# Tuning an Antibody Fv Against a Bacterial Helix-Turn-Helix Protein

The target is a bacterial DNA-binding helix-turn-helix protein.

Target sequence: MSSFGDKVKKLRKEKGWSQDEFASKIGVHGRHIGKYENGSTMPNSETVIKMAKVFEVSTDYLLLGEGNANPTSKIRDQALLKEFEIVDQMNDKDREVIKSLIDAFIKKGRMEQVLGK

Starting Fv, numbered sequentially along each chain: VH: EVQLLESGGGLVQPGGSLRLSCAASGFTFSFYRMSWVRQAPGKGLEWVSSISGYYGNTYYADSVKGRFTISRDNSKNTLYLQMNSLRAEDTAVYYCARGPLVPVGSGYAMGVWGQGTTVTVSS VL: QAVLTQPASLSASPGASASLTCTLRSGISVGDRFIYWYQQKPGSPPQYLLRYYSDSDKQQGSGVPSRFSGSKDASANAGILLISGLQSEDEADYYCMIAHSDAKVFGGGTKLTVL

Backbone model:
């Protein structure tokens, strides 16, 4: 079961924070963190927004699970985002080939629209 | 090609100031956490400071807190480190490092590094 | 006490395995931390090798050979970098790193010599 509490706990551990450190950053008592992480209590919307800010993720990721975790990206397909991360790390020649392929496919689609297909 | 190019290092007297720059190219700069890491001559690595891409959250090592300021200009693809009240122990090569495309649980891996710029603090 | 402790040096033969340790100080459990590993050769910047939290949550750096792997020794409160099938180009300095509070903390580094 992928839960809000499990994501919060994993993100906190990635930051290397104790529960008390995390509580201080979002303005709650440390006892609340344990309850949020085990799922016995759901934080209010203000607290979720603070969590998203300090974790540097979207509120959609925290609340809905399979949404985009990167708050600067509007791309919702997580598998596609991971593939673009791999492409971004390629050498320049390979990256330019992939960019050219994407551009060609976009231009093909525009041409089909102009021709009434 | 992904490139990070540091500049602004030099010789400075104790108490002086320097501003380091890191010019980034070949990637969408605003999506990445950026860091400064330094290495004193013959010594190990020491993390100095980080800044997030979206929220602009800043983090500092205790050894530099209050003296150093990290910033970024996403329109210029440039990371900065303003260093004030410099001390002899700040002498090091300063590296600019790119974190992962955040955050798909990738944490704090610094996968791309510049060549470094040398700061020498000497009377 | 240092947050992370690494032995200063380690020697191993070509073809053998080297086990590099990164010990966390008392009060910080290795089970609660992602352990990041970096390699640095003289005159070069560090290179990211891998991170390890558990066998189900780990990541190999881009282009890093599979003979590099991470693990943990809970009884020693340590992260482990295992390098199997040692080659002469593996001679380098190796640093571990963790996130702790708001900081990133490196170990002191281990110089691996391949003789």
């Amino acid at each position: 079961m992928s839960s809000f509490g499990d994501k919060v706990k994993k993100l906190r551990k990635e930051k290397g924070w104790s529960q008390d450190e995390f509580a201080s950053k979002i303005g709650v008592h440390g006892r609340h963190i344990g309850k949020y992480e085990n799922g016995s209590t759901m934080p209010n919307s203000e607290t979720v927004i603070k969590m998203a800010k300090v974790f540097e993720v979207s509120t959609d990721y925290l609340l809905l699970g399979e949404g985009n975790a990167n708050p600067t990206s509007k791309i919702r397909d997580q598998a596609l985002l991971k593939e673009f991360e791999i492409v971004d790390q390629m050498n320049d020649k390979d990256r330019e080939v992939i960019k050219s392929l994407i551009d060609a496919f976009i231009k093909k689609g525009r041409m089909e629209q102009v021709l009434g297909k | 090609e992904v490139q990070l190019l540091e500049s602004g290092g030099g010789l400075v007297q104790p108490g002086g100031s320097l501003r380091l720059s890191c010019a980034a190219s070949g990637f969408t700069f605003s999506f990445y956490r950026m860091s400064w890491v330094r290495q004193a001559p013959g010594k190990g690595l020491e993390w100095v400071s980080s800044i997030s891409g979206y929220y602009g959250n800043t983090y500092y090592a205790d050894s530099v807190k209050g003296r150093f300021t990290i910033s970024r200009d996403n329109s210029k693809n440039t990371l900065y480190l303003q260093m004030n009240s410099l001390r002899a122990e700040d002498t090091a090569v300063y590296y600019c490092a790119r974190g992962p495309l955040v955050p798909v649980g990738s944490g704090y891996a610094m996968g791309v590094w510049g060549q470094g710029t040398t700061v020498t603090v000497s009377s | 006490q240092a947050v992370l402790t690494q032995p200063a040096s380690l020697s191993a033969s070509p073809g053998a395995s080297a086990s590099l340790t990164c010990t966390l100080r008392s009060g910080i459990s290795v089970g609660d931390r992602f352990i990041y590993w970096y390699q640095q050769k003289p005159g070069s910047p560090p290179q990211y090798l891998l991170r390890y939290y558990s066998d189900s949550d780990k990541q190999q750096g881009s282009g890093v050979p599979s003979r590099f792997s991470g693990s943990k020794d809970a009884s020693a409160n340590a992260g482990i970098l295992l390098i199997s099938g040692l080659q002469s180009e593996d001679e380098a300095d190796y640093y571990c790193m963790i996130a702790h509070s708001d900081a990133k903390v490196f170990g002191g580094g281990t110089k691996l010599t391949v003789l």

All structures and outcomes here are computed rather than measured, with each effect judged by comparing the scores of predicted interfaces.

## Trial 1

Problem: The starting design is the first baseline. What does VH P103T in CDR-H3 do?

Solution: Predicted binding is essentially unchanged, so the baseline stays. VH Pro103 rests against target Val57, while threonine finds no lasting partner, suggesting that this contact is dispensable.

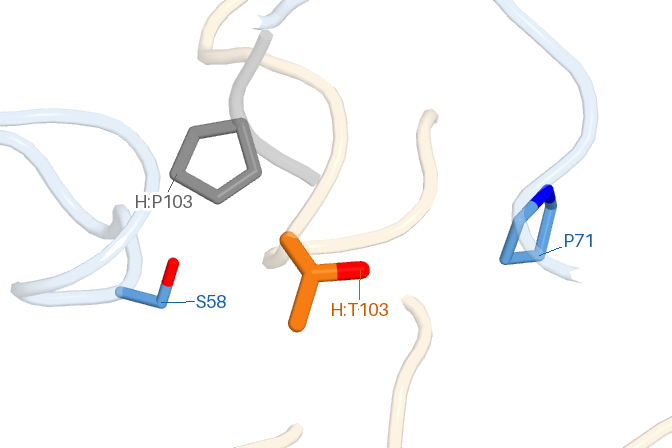
VH P103T near target Ser58 and Pro71, old binder overlaid on the new pose, with the old side chain gray, the new orange and target residues blue. The close-ups each come from a single predicted structure, whose polar contacts are dashed; the discussion ignores those that don't recur across predictions.

## Trial 2

Problem: How does VH Y32F in CDR-H1 fare?

Solution: It scores level with the baseline and is not kept. Neither ring holds a contact with the target, so the hydroxyl appears unimportant.

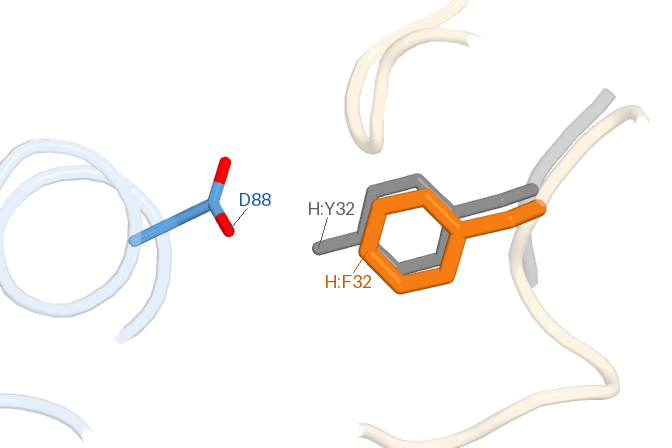
VH Y32F with target Asp88.

## Trial 3

Problem: What follows from VH N57M in CDR-H2?

Solution: The score hardly moves, and the baseline stands. VH Asn57 hydrogen-bonds to target Glu56 and the Lys53 backbone, whereas methionine only brushes these residues and Val54. VH Tyr55 also leaves target Ala52. The contacts do not explain why these losses are tolerated.

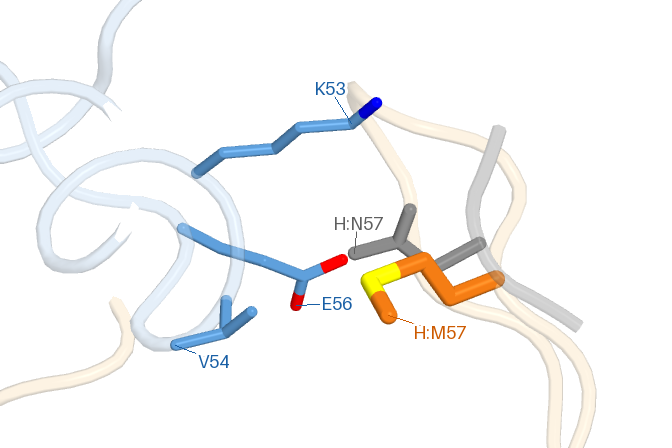
VH N57M with target Lys53, Val54 and Glu56.

## Trial 4

Problem: What is the effect of VH L101N/VL D102W, in CDR-H3 and CDR-L3?

Solution: The pair is predicted to weaken binding and is dropped. In the baseline, VH Leu101 lies against target Glu85, while VL Asp102 hydrogen-bonds to target Trp17 and forms a salt bridge with Lys25. The mutant cannot be placed reliably, and this trial cannot separate the two mutations.

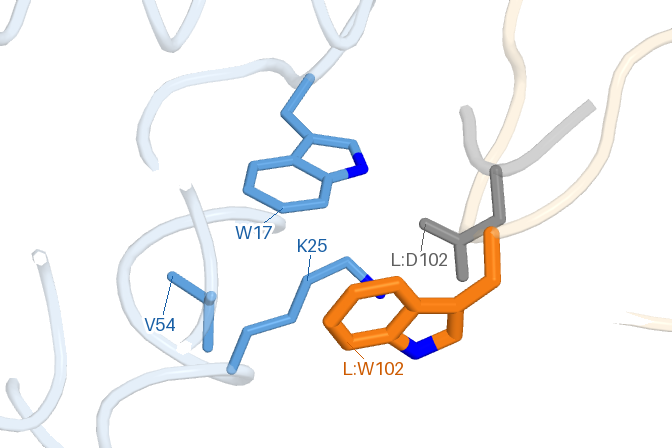
VL D102W with target Trp17, Lys25 and Val54.

## Trial 5

Problem: What about VH L101N/VL Y53I, the latter in CDR-L2?

Solution: The pair is neutral by the score and is not kept. VH residue 101 loses target Glu85, and VL residue 53 its faint contact with target Lys13. The pose shifts, costing VH contacts with target Pro71 and Thr72. Tolerance of L101N here points to D102W as the likelier liability in Trial 4.

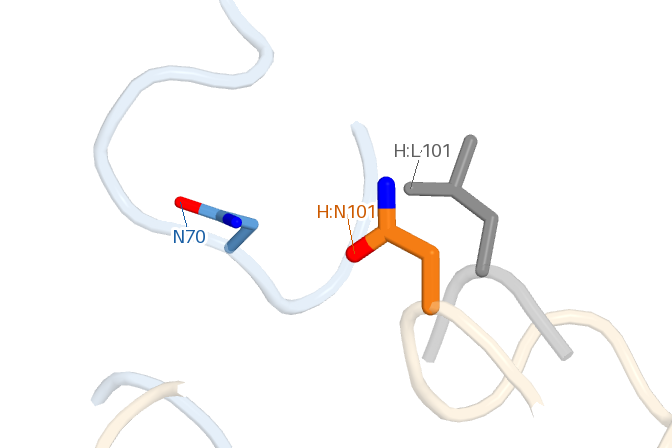
VH L101N near target Asn70, old binder overlaid on the new pose.

## Trial 6

Problem: How does VH F31T in CDR-H1 compare with the baseline?

Solution: It is expected neither to help nor to hurt, and is set aside. The smaller threonine gives up the ring's packing against target Thr72, which apparently contributes little.

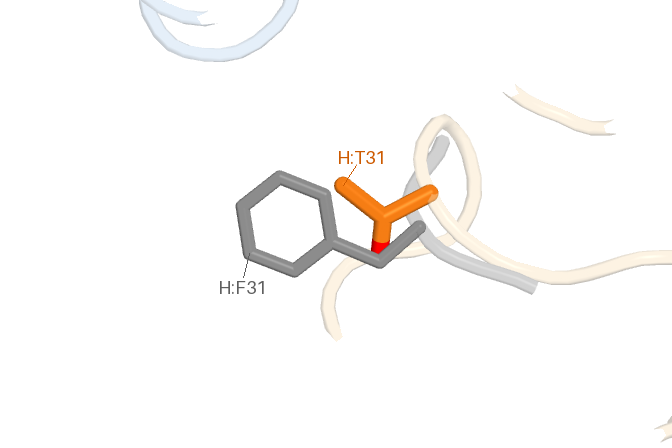
VH F31T, old binder overlaid on the new pose, with no target residue close enough to draw.

## Trial 7

Problem: What does VH P103T/VL R33T, in CDR-H3 and CDR-L1, do?

Solution: The modelled interface improves, and this becomes the baseline. VH residue 103 trades target Val57 for a glancing contact with Tyr61, and VL residue 33 leaves target Gly16. In the shifted pose, VH Tyr59 settles against target Glu56, while VH Ser52 loses its hydrogen bond there. VH Phe31 and Tyr54 lose target Thr72 and Pro71, respectively.

P103T alone is neutral, so the gain probably comes from R33T or the combination. Removing a positive charge near a lysine-rich surface may contribute.

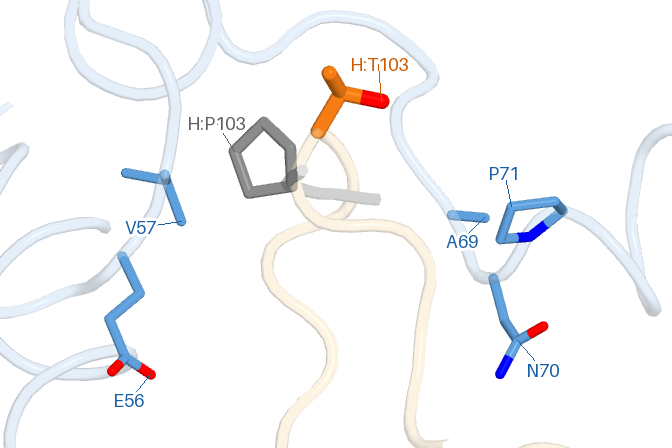
VH P103T with target Glu56, Val57, Ala69, Asn70 and Pro71.

## Trial 8

Problem: How does VH V102T/VL D102F, in CDR-H3 and CDR-L3, fare?

Solution: It is inferior by the score and is discarded. No dependable pose emerges. VH Val102 only grazes target Glu56 and Val57, so replacing VL Asp102, with its polar bonds to target Trp17 and Lys25, is the more plausible cause, though unproven.

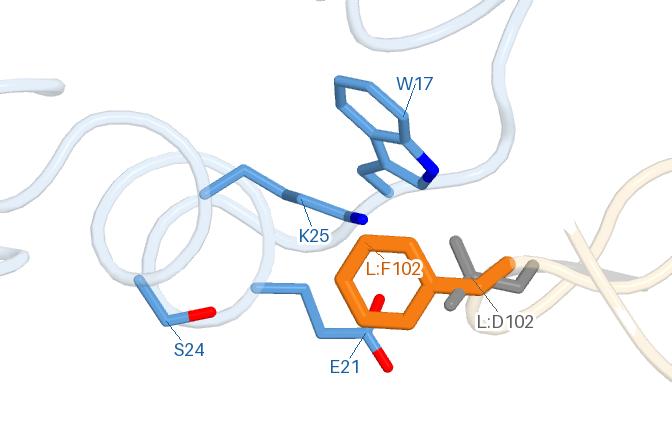
VL D102F with target Trp17, Glu21, Ser24 and Lys25.

## Trial 9

Problem: What happens with VL D102P alone?

Solution: The mutant is predicted to bind far more weakly, so the baseline stays. Its placement is uncertain. Proline constrains the backbone and, like tryptophan and phenylalanine, lacks the carboxylate that suits target Trp17 and Lys25. That shared loss suggests the aspartate is an anchor.

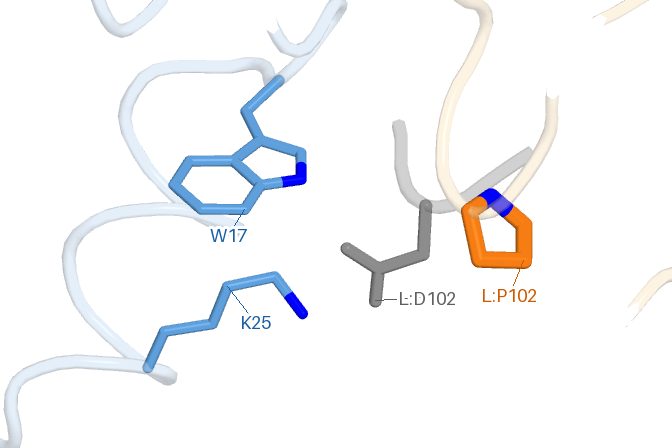
VL D102P with target Trp17 and Lys25.

## Trial 10

Problem: What is the effect of VH Y108G in CDR-H3?

Solution: The modelled interface deteriorates, and tyrosine is retained. VH Tyr108 lies against target Glu14 and Lys15 and hydrogen-bonds to the latter. Glycine, having no side chain, keeps none of this, and the pose moves.

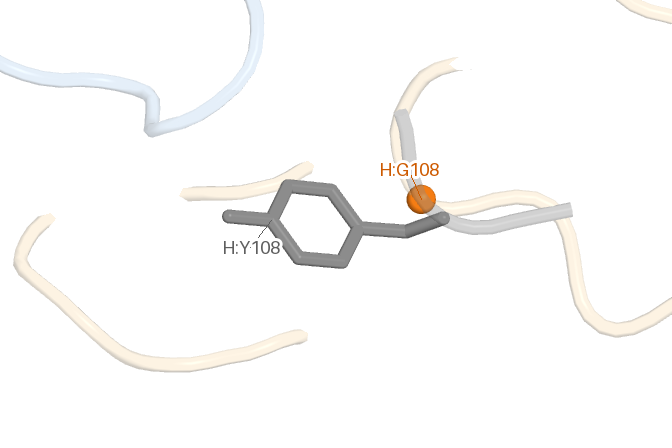
VH Y108G, old binder overlaid on the new pose, with no target residue close enough to draw.

## Trial 11

Problem: What follows from VH F27Y in CDR-H1?

Solution: Predicted binding stays about the same, and the baseline holds. Unlike phenylalanine, tyrosine just reaches target Asp88. As the pose shifts, target Glu56 regains its hydrogen bond with VH Ser52 but loses the packing of VH Tyr59, perhaps an even trade.

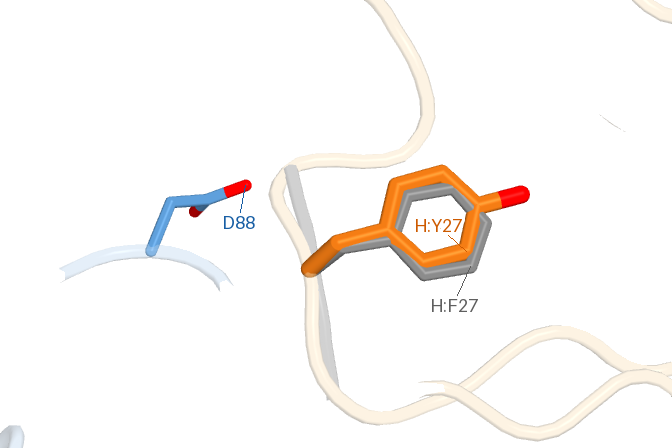
VH F27Y near target Asp88, old binder overlaid on the new pose.

## Trial 12

Problem: How does VH G107N in CDR-H3 compare?

Solution: It is expected to hurt and is rejected. VH Gly107 skims target Glu14, while asparagine has no stable contact. The pose shifts, and a new backbone hydrogen bond from VH Ser106 to target Glu14 does not compensate. The loop may need glycine's flexibility or small size.

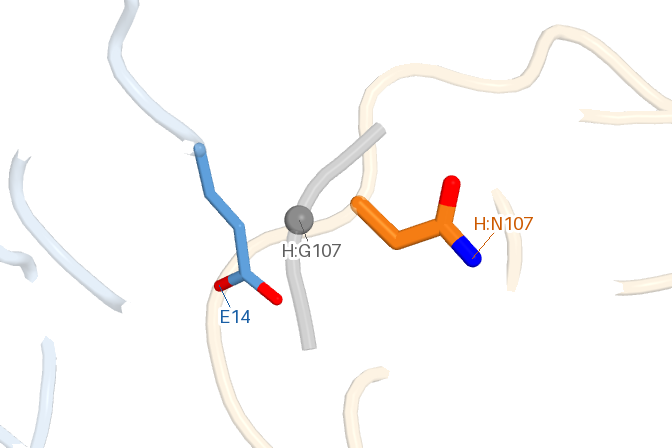
VH G107N with target Glu14.

## Trial 13

Problem: What does VL A99V in CDR-L3 do?

Solution: It is predicted to strengthen binding greatly and joins the baseline. Alanine meets only target Lys15, whereas valine also covers Glu14, plausibly fitting the nonpolar stems of both side chains. The pose adjusts, and target Lys15 gains a hydrogen bond with VH Tyr59 and a backbone-to-backbone one with VL Ser101. VH Asn57 now sits against target Glu56.

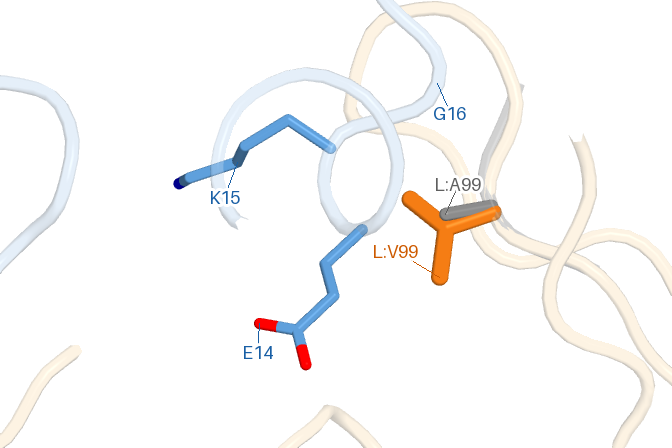
VL A99V with target Glu14, Lys15 and Gly16, old binder overlaid on the new pose.

## Trial 14

Problem: How does VL T33Y in CDR-L1 fare?

Solution: It is superior by the score and is carried forward. Threonine has no persistent contact, and tyrosine only lightly meets target Gly16. The ring may offer reach without the original arginine's charge, but so faint a contact hardly explains the gain.

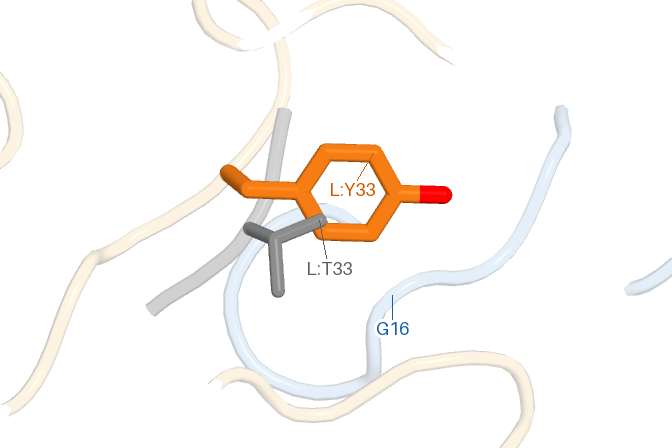
VL T33Y with target Gly16.

## Trial 15

Problem: What happens with VH Y108N?

Solution: Weaker binding is predicted, so the baseline stays. Asparagine hydrogen-bonds to the target Glu14 backbone but loses tyrosine's packing and its bond to target Lys15. The shifted pose also breaks a salt bridge between VL Asp102 and target Lys15. As with glycine, the missing phenol ring seems to matter.

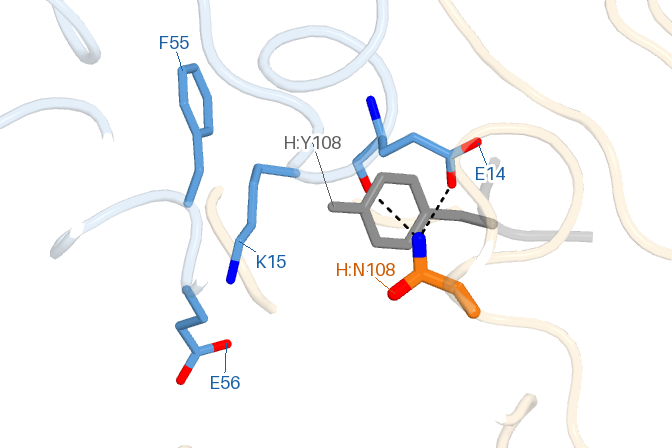
VH Y108N with target Glu14, Lys15, Phe55 and Glu56.

## Trial 16

Problem: What is the effect of VL Y33E/S101K, in CDR-L1 and CDR-L3?

Solution: The pair is expected to hurt and is not kept. VL Glu33 loses the light contact with target Gly16. VL Lys101 keeps serine's backbone bonds to target Lys15 and Gly16 and replaces its hydrogen bond to Glu21 with a salt bridge. However, VH Tyr108 loses its hydrogen bond to target Lys15. Neither mutation can be blamed alone.

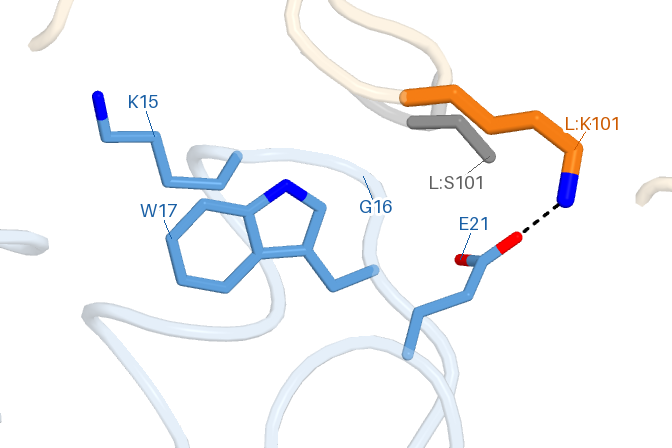
VL S101K with target Lys15, Gly16, Trp17 and Glu21.

## What the target wants

The best design carries VH P103T and VL R33Y/A99V, and is predicted to bind far more tightly than the start.

Final sequence: VH: EVQLLESGGGLVQPGGSLRLSCAASGFTFSFYRMSWVRQAPGKGLEWVSSISGYYGNTYYADSVKGRFTISRDNSKNTLYLQMNSLRAEDTAVYYCARGPLVTVGSGYAMGVWGQGTTVTVSS VL: QAVLTQPASLSASPGASASLTCTLRSGISVGDYFIYWYQQKPGSPPQYLLRYYSDSDKQQGSGVPSRFSGSKDASANAGILLISGLQSEDEADYYCMIVHSDAKVFGGGTKLTVL

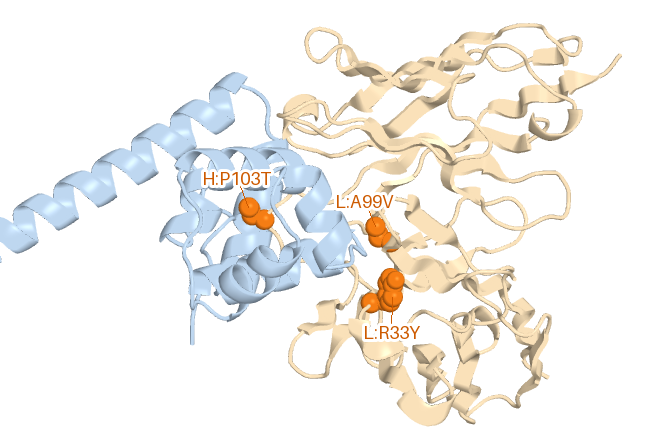
The final complex, target pale blue and binder pale orange, with side chains that differ from the start as orange spheres.

The predictions favor an interface centered on target Glu14 to Trp17. They prefer valine at VL 99 and tyrosine at VH 108 to cover target Glu14 and Lys15, and aspartate at VL 102 to engage target Lys15, Trp17 and Lys25. VL Ser101 adds backbone hydrogen bonds, and an uncharged tyrosine does best among the residues tried at VL 33.

Around this core, VL Asp32, Arg51 and Asp57 pair with target Lys13, Glu14 and Lys10, respectively, while VH Arg33 and CDR-H2 surround target Glu56. Most of these contacts are untested.

Contacts with target Pro71 and Thr72 appear expendable. The predictions disfavor aromatics or proline at VL 102, smaller residues at VH 108, asparagine in place of VH Gly107, and the charged pair VL Y33E/S101K.